User: A tyrosine on a helix of the Enterobacterales cytosine methyltransferase lies among aliphatic and charged side chains, near a loop. How does my nanobody meet that site?

Target: MNHTVQPQRALRKAMPQAEQKLWRYLRNRNVCGAKFRRQHPVGGYIVDFACIERSLIVELDGGQHNTPEDQAYDARRTAYLQRCGWRVIRFWNHQVFNEFEAVMAEIYRCLMLAR

Starting nanobody: EVQLVESGGGLVQAGGSLRLSCAASGFTFSSYVMGWYRQAPGKQRVVVASIFPKGMTVYPDSVKGRFTISRDNAKNTVYLQMNSLKPEDTAVYYCAKLRNITLRPDHWGQGTQVTVSS

Structure prediction before any mutation:
């Protein structure tokens, strides 16, 4: 296992149930009328969920990103997305299962601010 | 039958405080996200505070730090404490029950008028 294991979950069609659970709530303009797209390309990256009209990216992370190289990659990716005008929020997969209210509260908060 | 009854509105001078209450019945109150919305004349109804079943709260920047939503699940009541009120806070304030999945209001109270004079 090395730093080539990327947080870009959009490349795996059989993604963990955390992504499937969150999508059930985000799809079909369910939250605040916001349209989210799964596995959306932004430059050289593919993001887990993007709401273009509100400039919001939501990312799920199931891995351990403990090395300085992993942290540097994540920082460069986030900086790029932010330069493109995106707000990026991230959650661990376990938060989606165990802290789902907090996950949805933060998404909801960001959707209100992006208006 | 879902019922939401607001109270506590009135006239207050700028810089003042006001506390709104919303008595809820006809549903399992403790299981739902509750919200306060407001509608100024000629404008759309907009959210000013939301509170999740476990107590997480959400505010737009326009009221953050001035408004506080709280709930008392034993009394089936949600509150809005409004401090440092400004004339632009003048509106009819509505209590809302939100749908758990969509977080959109599906029931409203009658509204209570808040008027902030300069």
């Amino acid at each position: 296992m090395n730093h080539t294991v990327q947080p870009q979950r959009a490349l795996r069609k059989a993604m963990p149930q955390a992504e499937q659970k969150l999508w059930r709530y985000l799809r079909n303009r369910n939250v605040c009328g916001a349209k989210f797209r799964r596995q959306h390309p932004v430059g050289g990256y593919i993001v887990d969920f993007a709401c273009i009209e509100r400039s919001l990216i939501v990312e799920l992370d199931g891995g351990q990103h403990n090395t300085p190289e992993d942290q540097a990659y994540d920082a460069r990716r986030t900086a790029y997305l932010q330069r493109c005008g995106w707000r990026v929020i991230r959650f661990w997969n376990h938060q989606v299962f165990n802290e789902f209210e907090a996950v949805m509260a933060e998404i909801y908060r960001c959707l209100m601010l992006a208006r | 039958e879902v019922q939401l009854v607001e109270s506590g509105g009135g006239l207050v001078q700028a810089g003042g405080s006001l506390r709104l209450s919303c008595a809820a019945s006809g549903f399992t109150f403790s299981s739902y996200v509750m919200g306060w919305y407001r509608q100024a004349p000629g404008k759309q109804r907009v959210v000013v505070a939301s509170i999740f079943p476990k107590g997480m709260t959400v505010y737009p920047d326009s009221v953050k730090g001035r408004f506080t939503i709280s709930r008392d699940n034993a009394k089936n009541t949600v509150y809005l404490q409004m401090n440092s009120l400004k004339p632009e806070d003048t509106a009819v304030y509505y209590c809302a029950k939100l749908r758990n999945i969509t977080l959109r209001p599906d029931h409203w109270g009658q509204g209570t008028q808040v008027t902030v004079s300069s």

Expert: All structures and outcomes here are computed predictions, with nothing measured in a lab. Numbering runs sequentially along each chain, without an antibody scheme.

The tyrosine is target Y108, which hydrogen-bonds to binder S50. The nanobody's CDR2 lies along the helix from target E101 to M112, while CDR3 reaches Y108 and the region around target N30. Each mutant is compared with the parent sequence, meaning the best design so far.

User: What does K54D do in the binder's CDR2?

Expert: It ranks far worse. K54 rests against target E101 and makes a backbone hydrogen bond to it, whereas the mutant has no reliable pose. Placing a negative charge beside that glutamate plausibly causes repulsion.

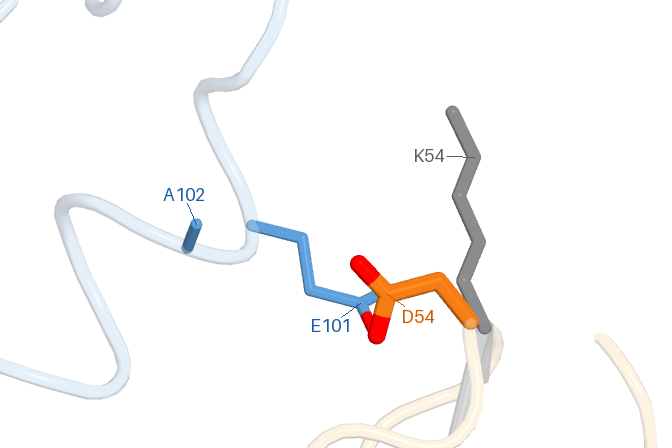
K54D beside target E101 and A102, with the old side chain gray, the new one orange and target residues blue. Here and below, any dashes link polar atoms that lie close in one sampled model; the text goes by what most predictions agree on, which may be fewer bonds.

User: And V58I, further along CDR2?

Expert: This is expected to reduce affinity sharply. V58 nestles among target A105, Y108, R109 and M112, but with isoleucine the nanobody cannot be placed confidently. The space may be too snug for an extra methyl group.

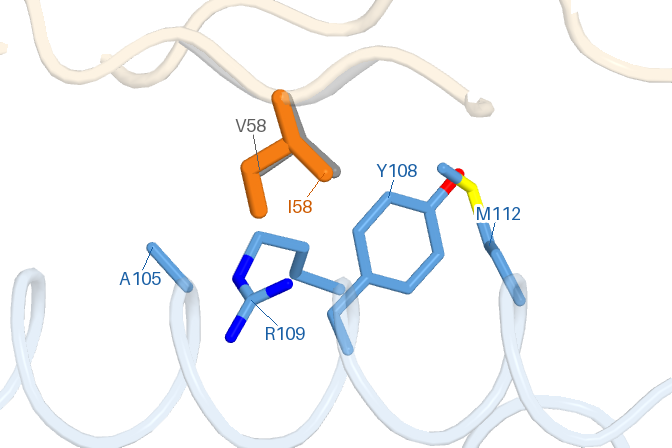
V58I among target A105, Y108, R109 and M112.

User: What about F52L in the same loop?

Expert: The mutant ranks much worse. The phenylalanine ring covers target E101, M104 and A105, and leucine yields no dependable pose. Leucine is also hydrophobic, so the ring's size or flatness probably matters.

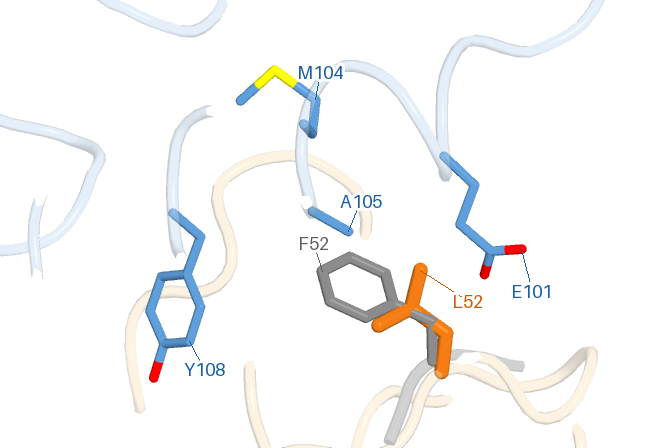
F52L with target E101, M104, A105 and Y108.

User: How does R104E fare in the binder's CDR3?

Expert: It is expected to enhance affinity, and it joins the parent sequence. Arginine hydrogen-bonds to the backbone of target R29, while glutamate only grazes target C32 and G33. Those contacts don't explain the gain, though a negative charge may suit this arginine-rich stretch of the target.

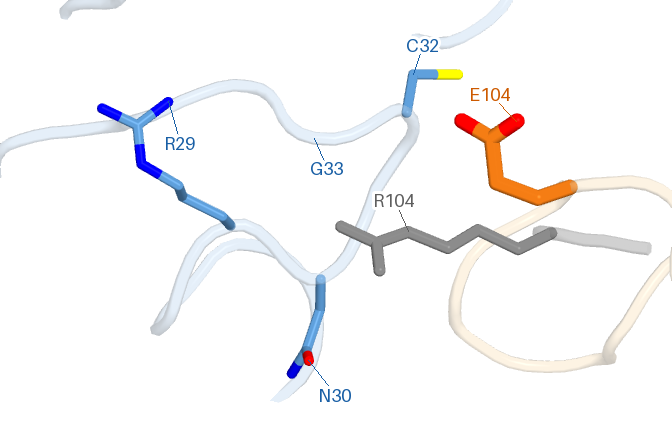
R104E near target R29, N30, C32 and G33.

User: With that parent, what does F52N do?

Expert: A large reduction in affinity is expected. Binder F52 now touches target Y108 as well as E101, M104 and A105, and the mutant's placement is uncertain. A small polar amide seems a poor substitute for that broad nonpolar face.

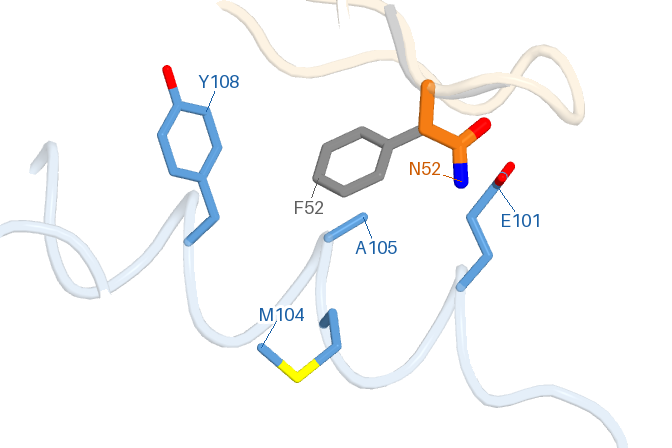
F52N with target E101, M104, A105 and Y108.

User: What happens with S50R in CDR2?

Expert: It ranks far worse. Serine sits against target Y108 and hydrogen-bonds to it, but no trustworthy pose emerges with arginine. Although arginine can donate hydrogen bonds, it is probably too long for this spot.

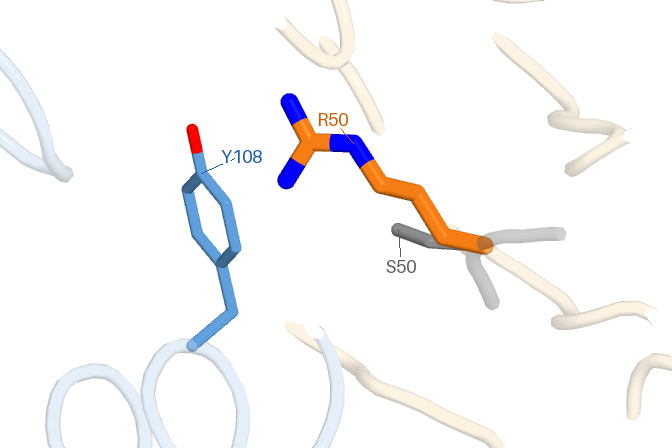
S50R beside target Y108.

User: And L98F in CDR3?

Expert: The ranking is about the same, so the parent keeps leucine. Phenylalanine turns a glancing contact with target Y108 into fuller packing, while binder I101 loses its contact with target N30. The two changes may offset each other.

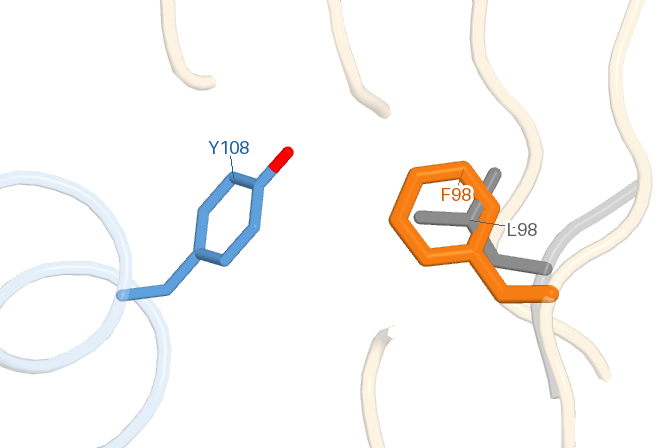
L98F beside target Y108.

User: What does P53N do in CDR2?

Expert: It is expected to reduce affinity. Both residues merely brush target E101, so the contacts offer no explanation. Proline restricts the backbone and may help hold its binder neighbours, F52 and K54, in position.

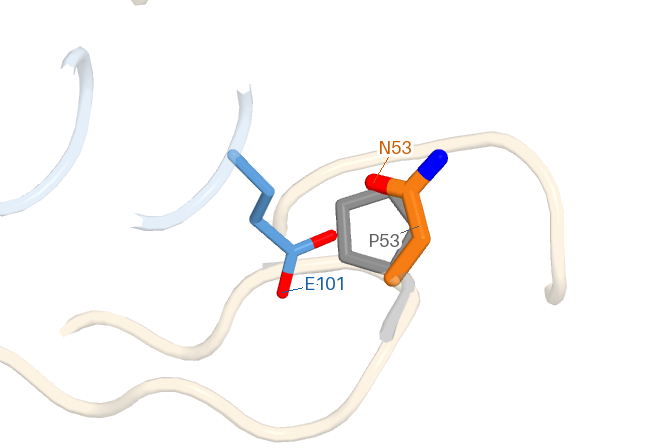
P53N near target E101.

User: How about I101Y in the binder's CDR3?

Expert: Predicted affinity is essentially unchanged, and isoleucine stays. It touches target Y25 and N30, whereas tyrosine keeps only the Y25 contact. The larger aromatic side chain appears tolerated without adding anything.

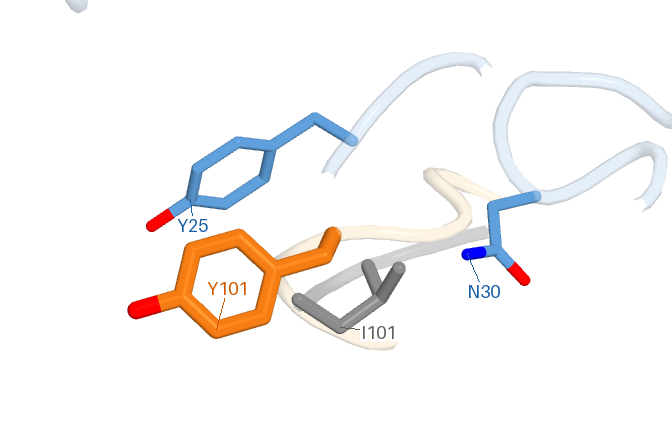
I101Y with target Y25 and N30.

User: What about K54N in CDR2?

Expert: This ranks far worse. Lysine's packing and backbone hydrogen bond with target E101 give way to an uncertain pose. Asparagine is neutral, so repulsion alone cannot account for both mutants at this position. Losing lysine's long chain, its positive charge or both is the likelier common cause.

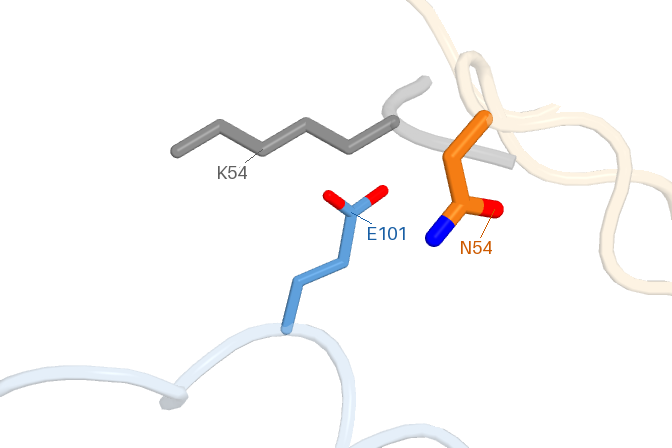
K54N beside target E101.

User: And G55Y, next door?

Expert: It ranks about level with the parent, which retains glycine. Both residues make a backbone hydrogen bond to target E101. That bond needs no particular side chain, which may be why a bulky ring makes little difference.

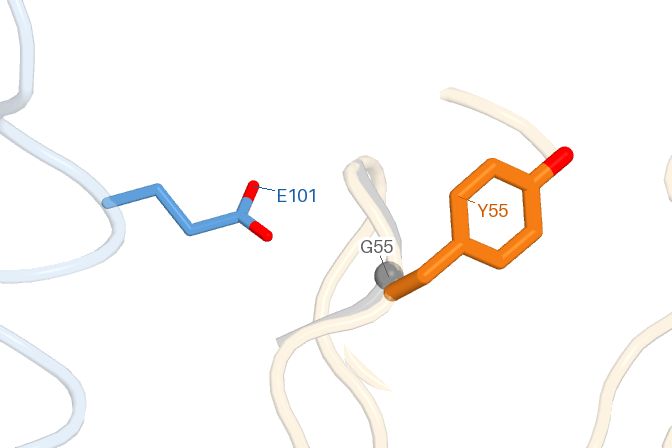
G55Y beside target E101.

User: How does F52H compare with the parent?

Expert: Histidine is expected to reduce affinity greatly. Phenylalanine spans target E101, M104, A105 and Y108, while the mutant has no convincing placement. Histidine's ring is smaller and more polar, suggesting that aromatic character alone is insufficient.

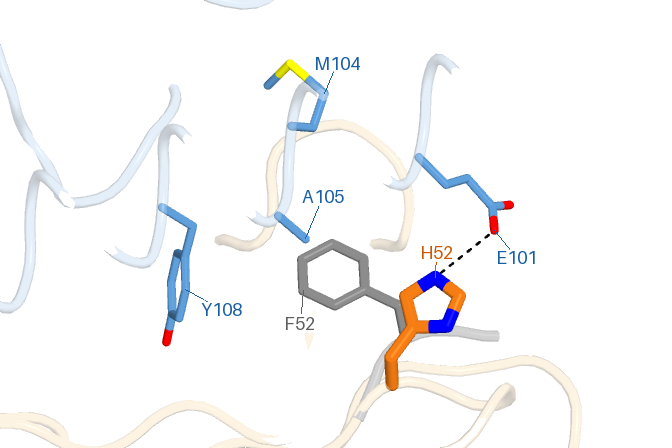
F52H with target E101, M104, A105 and Y108.

User: What does M56I do in CDR2?

Expert: It ranks better and is carried forward alongside R104E. Methionine contacts target E101 and A102, with a backbone hydrogen bond to E101. Isoleucine lacks that bond but packs against both residues and target A105 too. Its branched, less flexible side chain may fit the helix surface more closely.

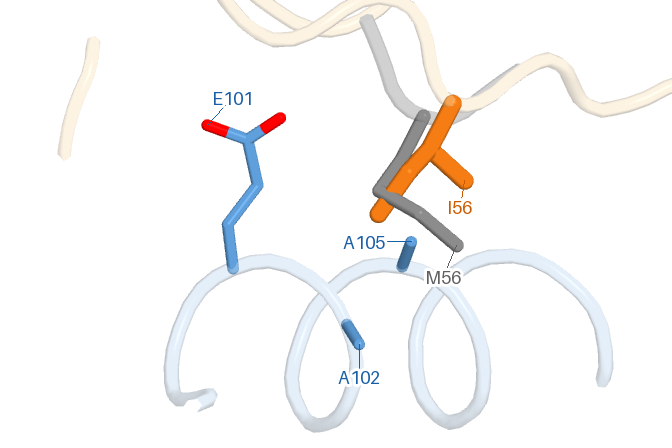
M56I against target E101, A102 and A105.

User: What about E104Y in the binder's CDR3?

Expert: That mutant ranks worse, so glutamate remains. In this parent, binder E104 hydrogen-bonds to the backbone of target G33, whereas tyrosine lies against target C32 and G33 without that bond. A carboxylate seems to suit this loop better than either tyrosine or the original arginine.

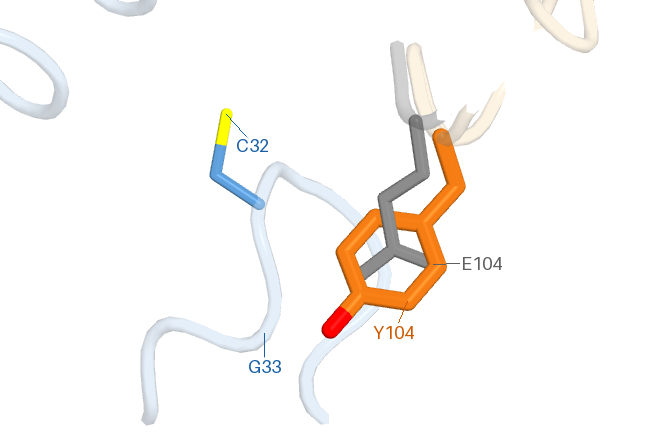
E104Y beside target C32 and G33.

User: How does L98F fare now that the parent carries M56I?

Expert: Again, little change in affinity is expected, and leucine stays. Phenylalanine packs against target Y108 where leucine only skims it, and binder T102 gains a backbone-to-backbone hydrogen bond with target N30. These added contacts do not translate into a better ranking.

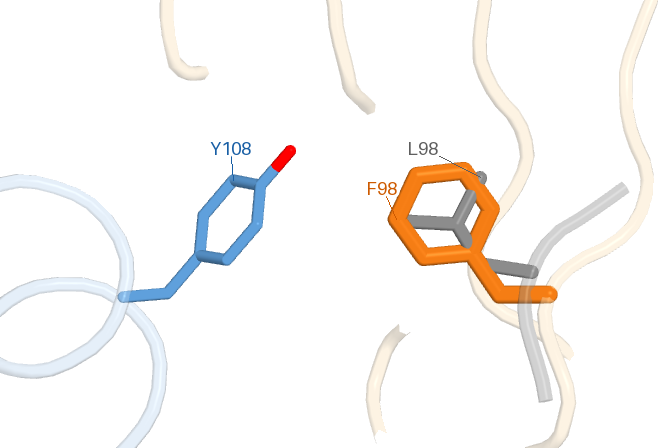
L98F with target Y108.

User: And F52L on this parent?

Expert: Once more it ranks far worse. The ring's contacts with target E101, M104, A105 and Y108 give way to an unreliable pose. The gains from R104E+M56I apparently cannot compensate for losing phenylalanine.

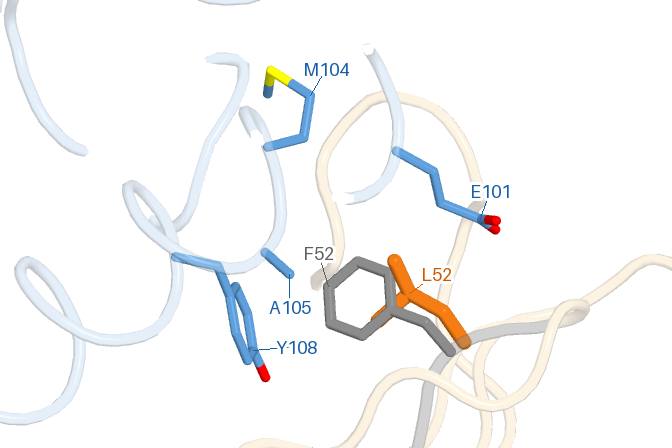
F52L among target E101, M104, A105 and Y108.

User: What does R99N do in CDR3?

Expert: It is expected to enhance affinity and enters the parent sequence. Neither residue touches the target consistently. Elsewhere, binder I101 loses its packing against target Y25, as does binder T102 against target N30, so the contacts leave the gain unexplained. A shift in loop shape or less positive charge near a basic target region could contribute.

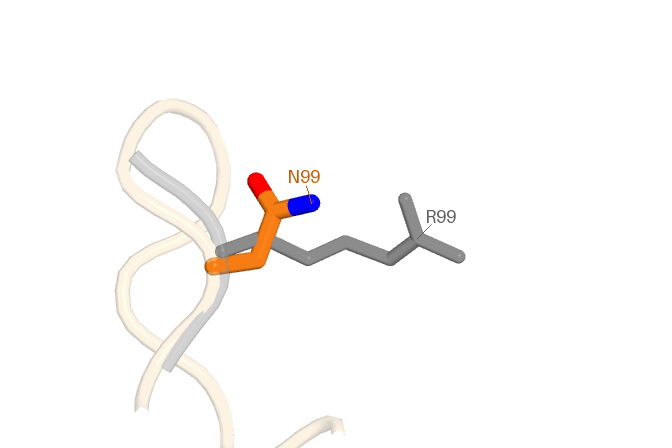
R99N, with no target residue close enough to be drawn.

User: Which design ranks best overall?

Expert: The one carrying M56I+R99N+R104E, which ranks far better than the start and has a confidently predicted interface.

Its sequence: EVQLVESGGGLVQAGGSLRLSCAASGFTFSSYVMGWYRQAPGKQRVVVASIFPKGITVYPDSVKGRFTISRDNAKNTVYLQMNSLKPEDTAVYYCAKLNNITLEPDHWGQGTQVTVSS

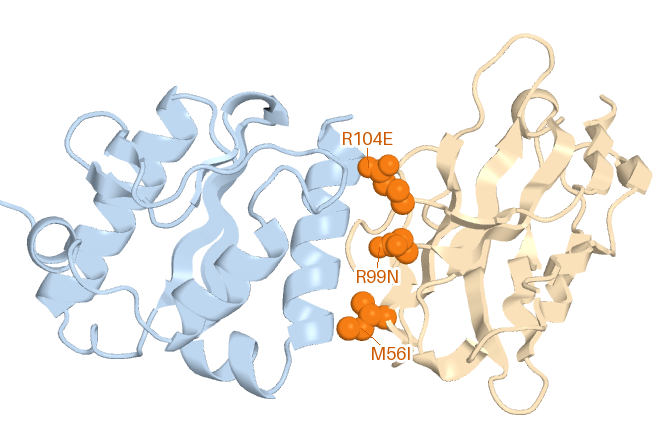
The whole final complex, with the target pale blue, the binder pale orange and the side chains changed by M56I+R99N+R104E as orange spheres.

User: So what does this target want from a binder?

Expert: The predictions favor a closely fitted CDR2 along the target helix. That means a small hydrogen-bonding serine at binder position 50 against target Y108, phenylalanine at 52 across target E101, A105 and Y108, and lysine at 54 beside target E101. Branched hydrophobic residues complete the fit, with binder I56 over target E101, A102 and A105, and the compact V58 against target Y108 and R109. Proline is preferred to asparagine at 53, perhaps for loop shape. Binder L98 and L103 also pack around target Y108 and framework V47 meets target M112, although L103 and V47 are untested.

In CDR3, the predictions favor glutamate at 104, hydrogen-bonded to the backbone of target G33, and asparagine over arginine at 99. Aromatic rings at binder positions 55, 98 and 101 bring no expected benefit. The changes to avoid most are smaller or more polar replacements for F52, short acidic or neutral ones for K54, and extra bulk at S50 or V58.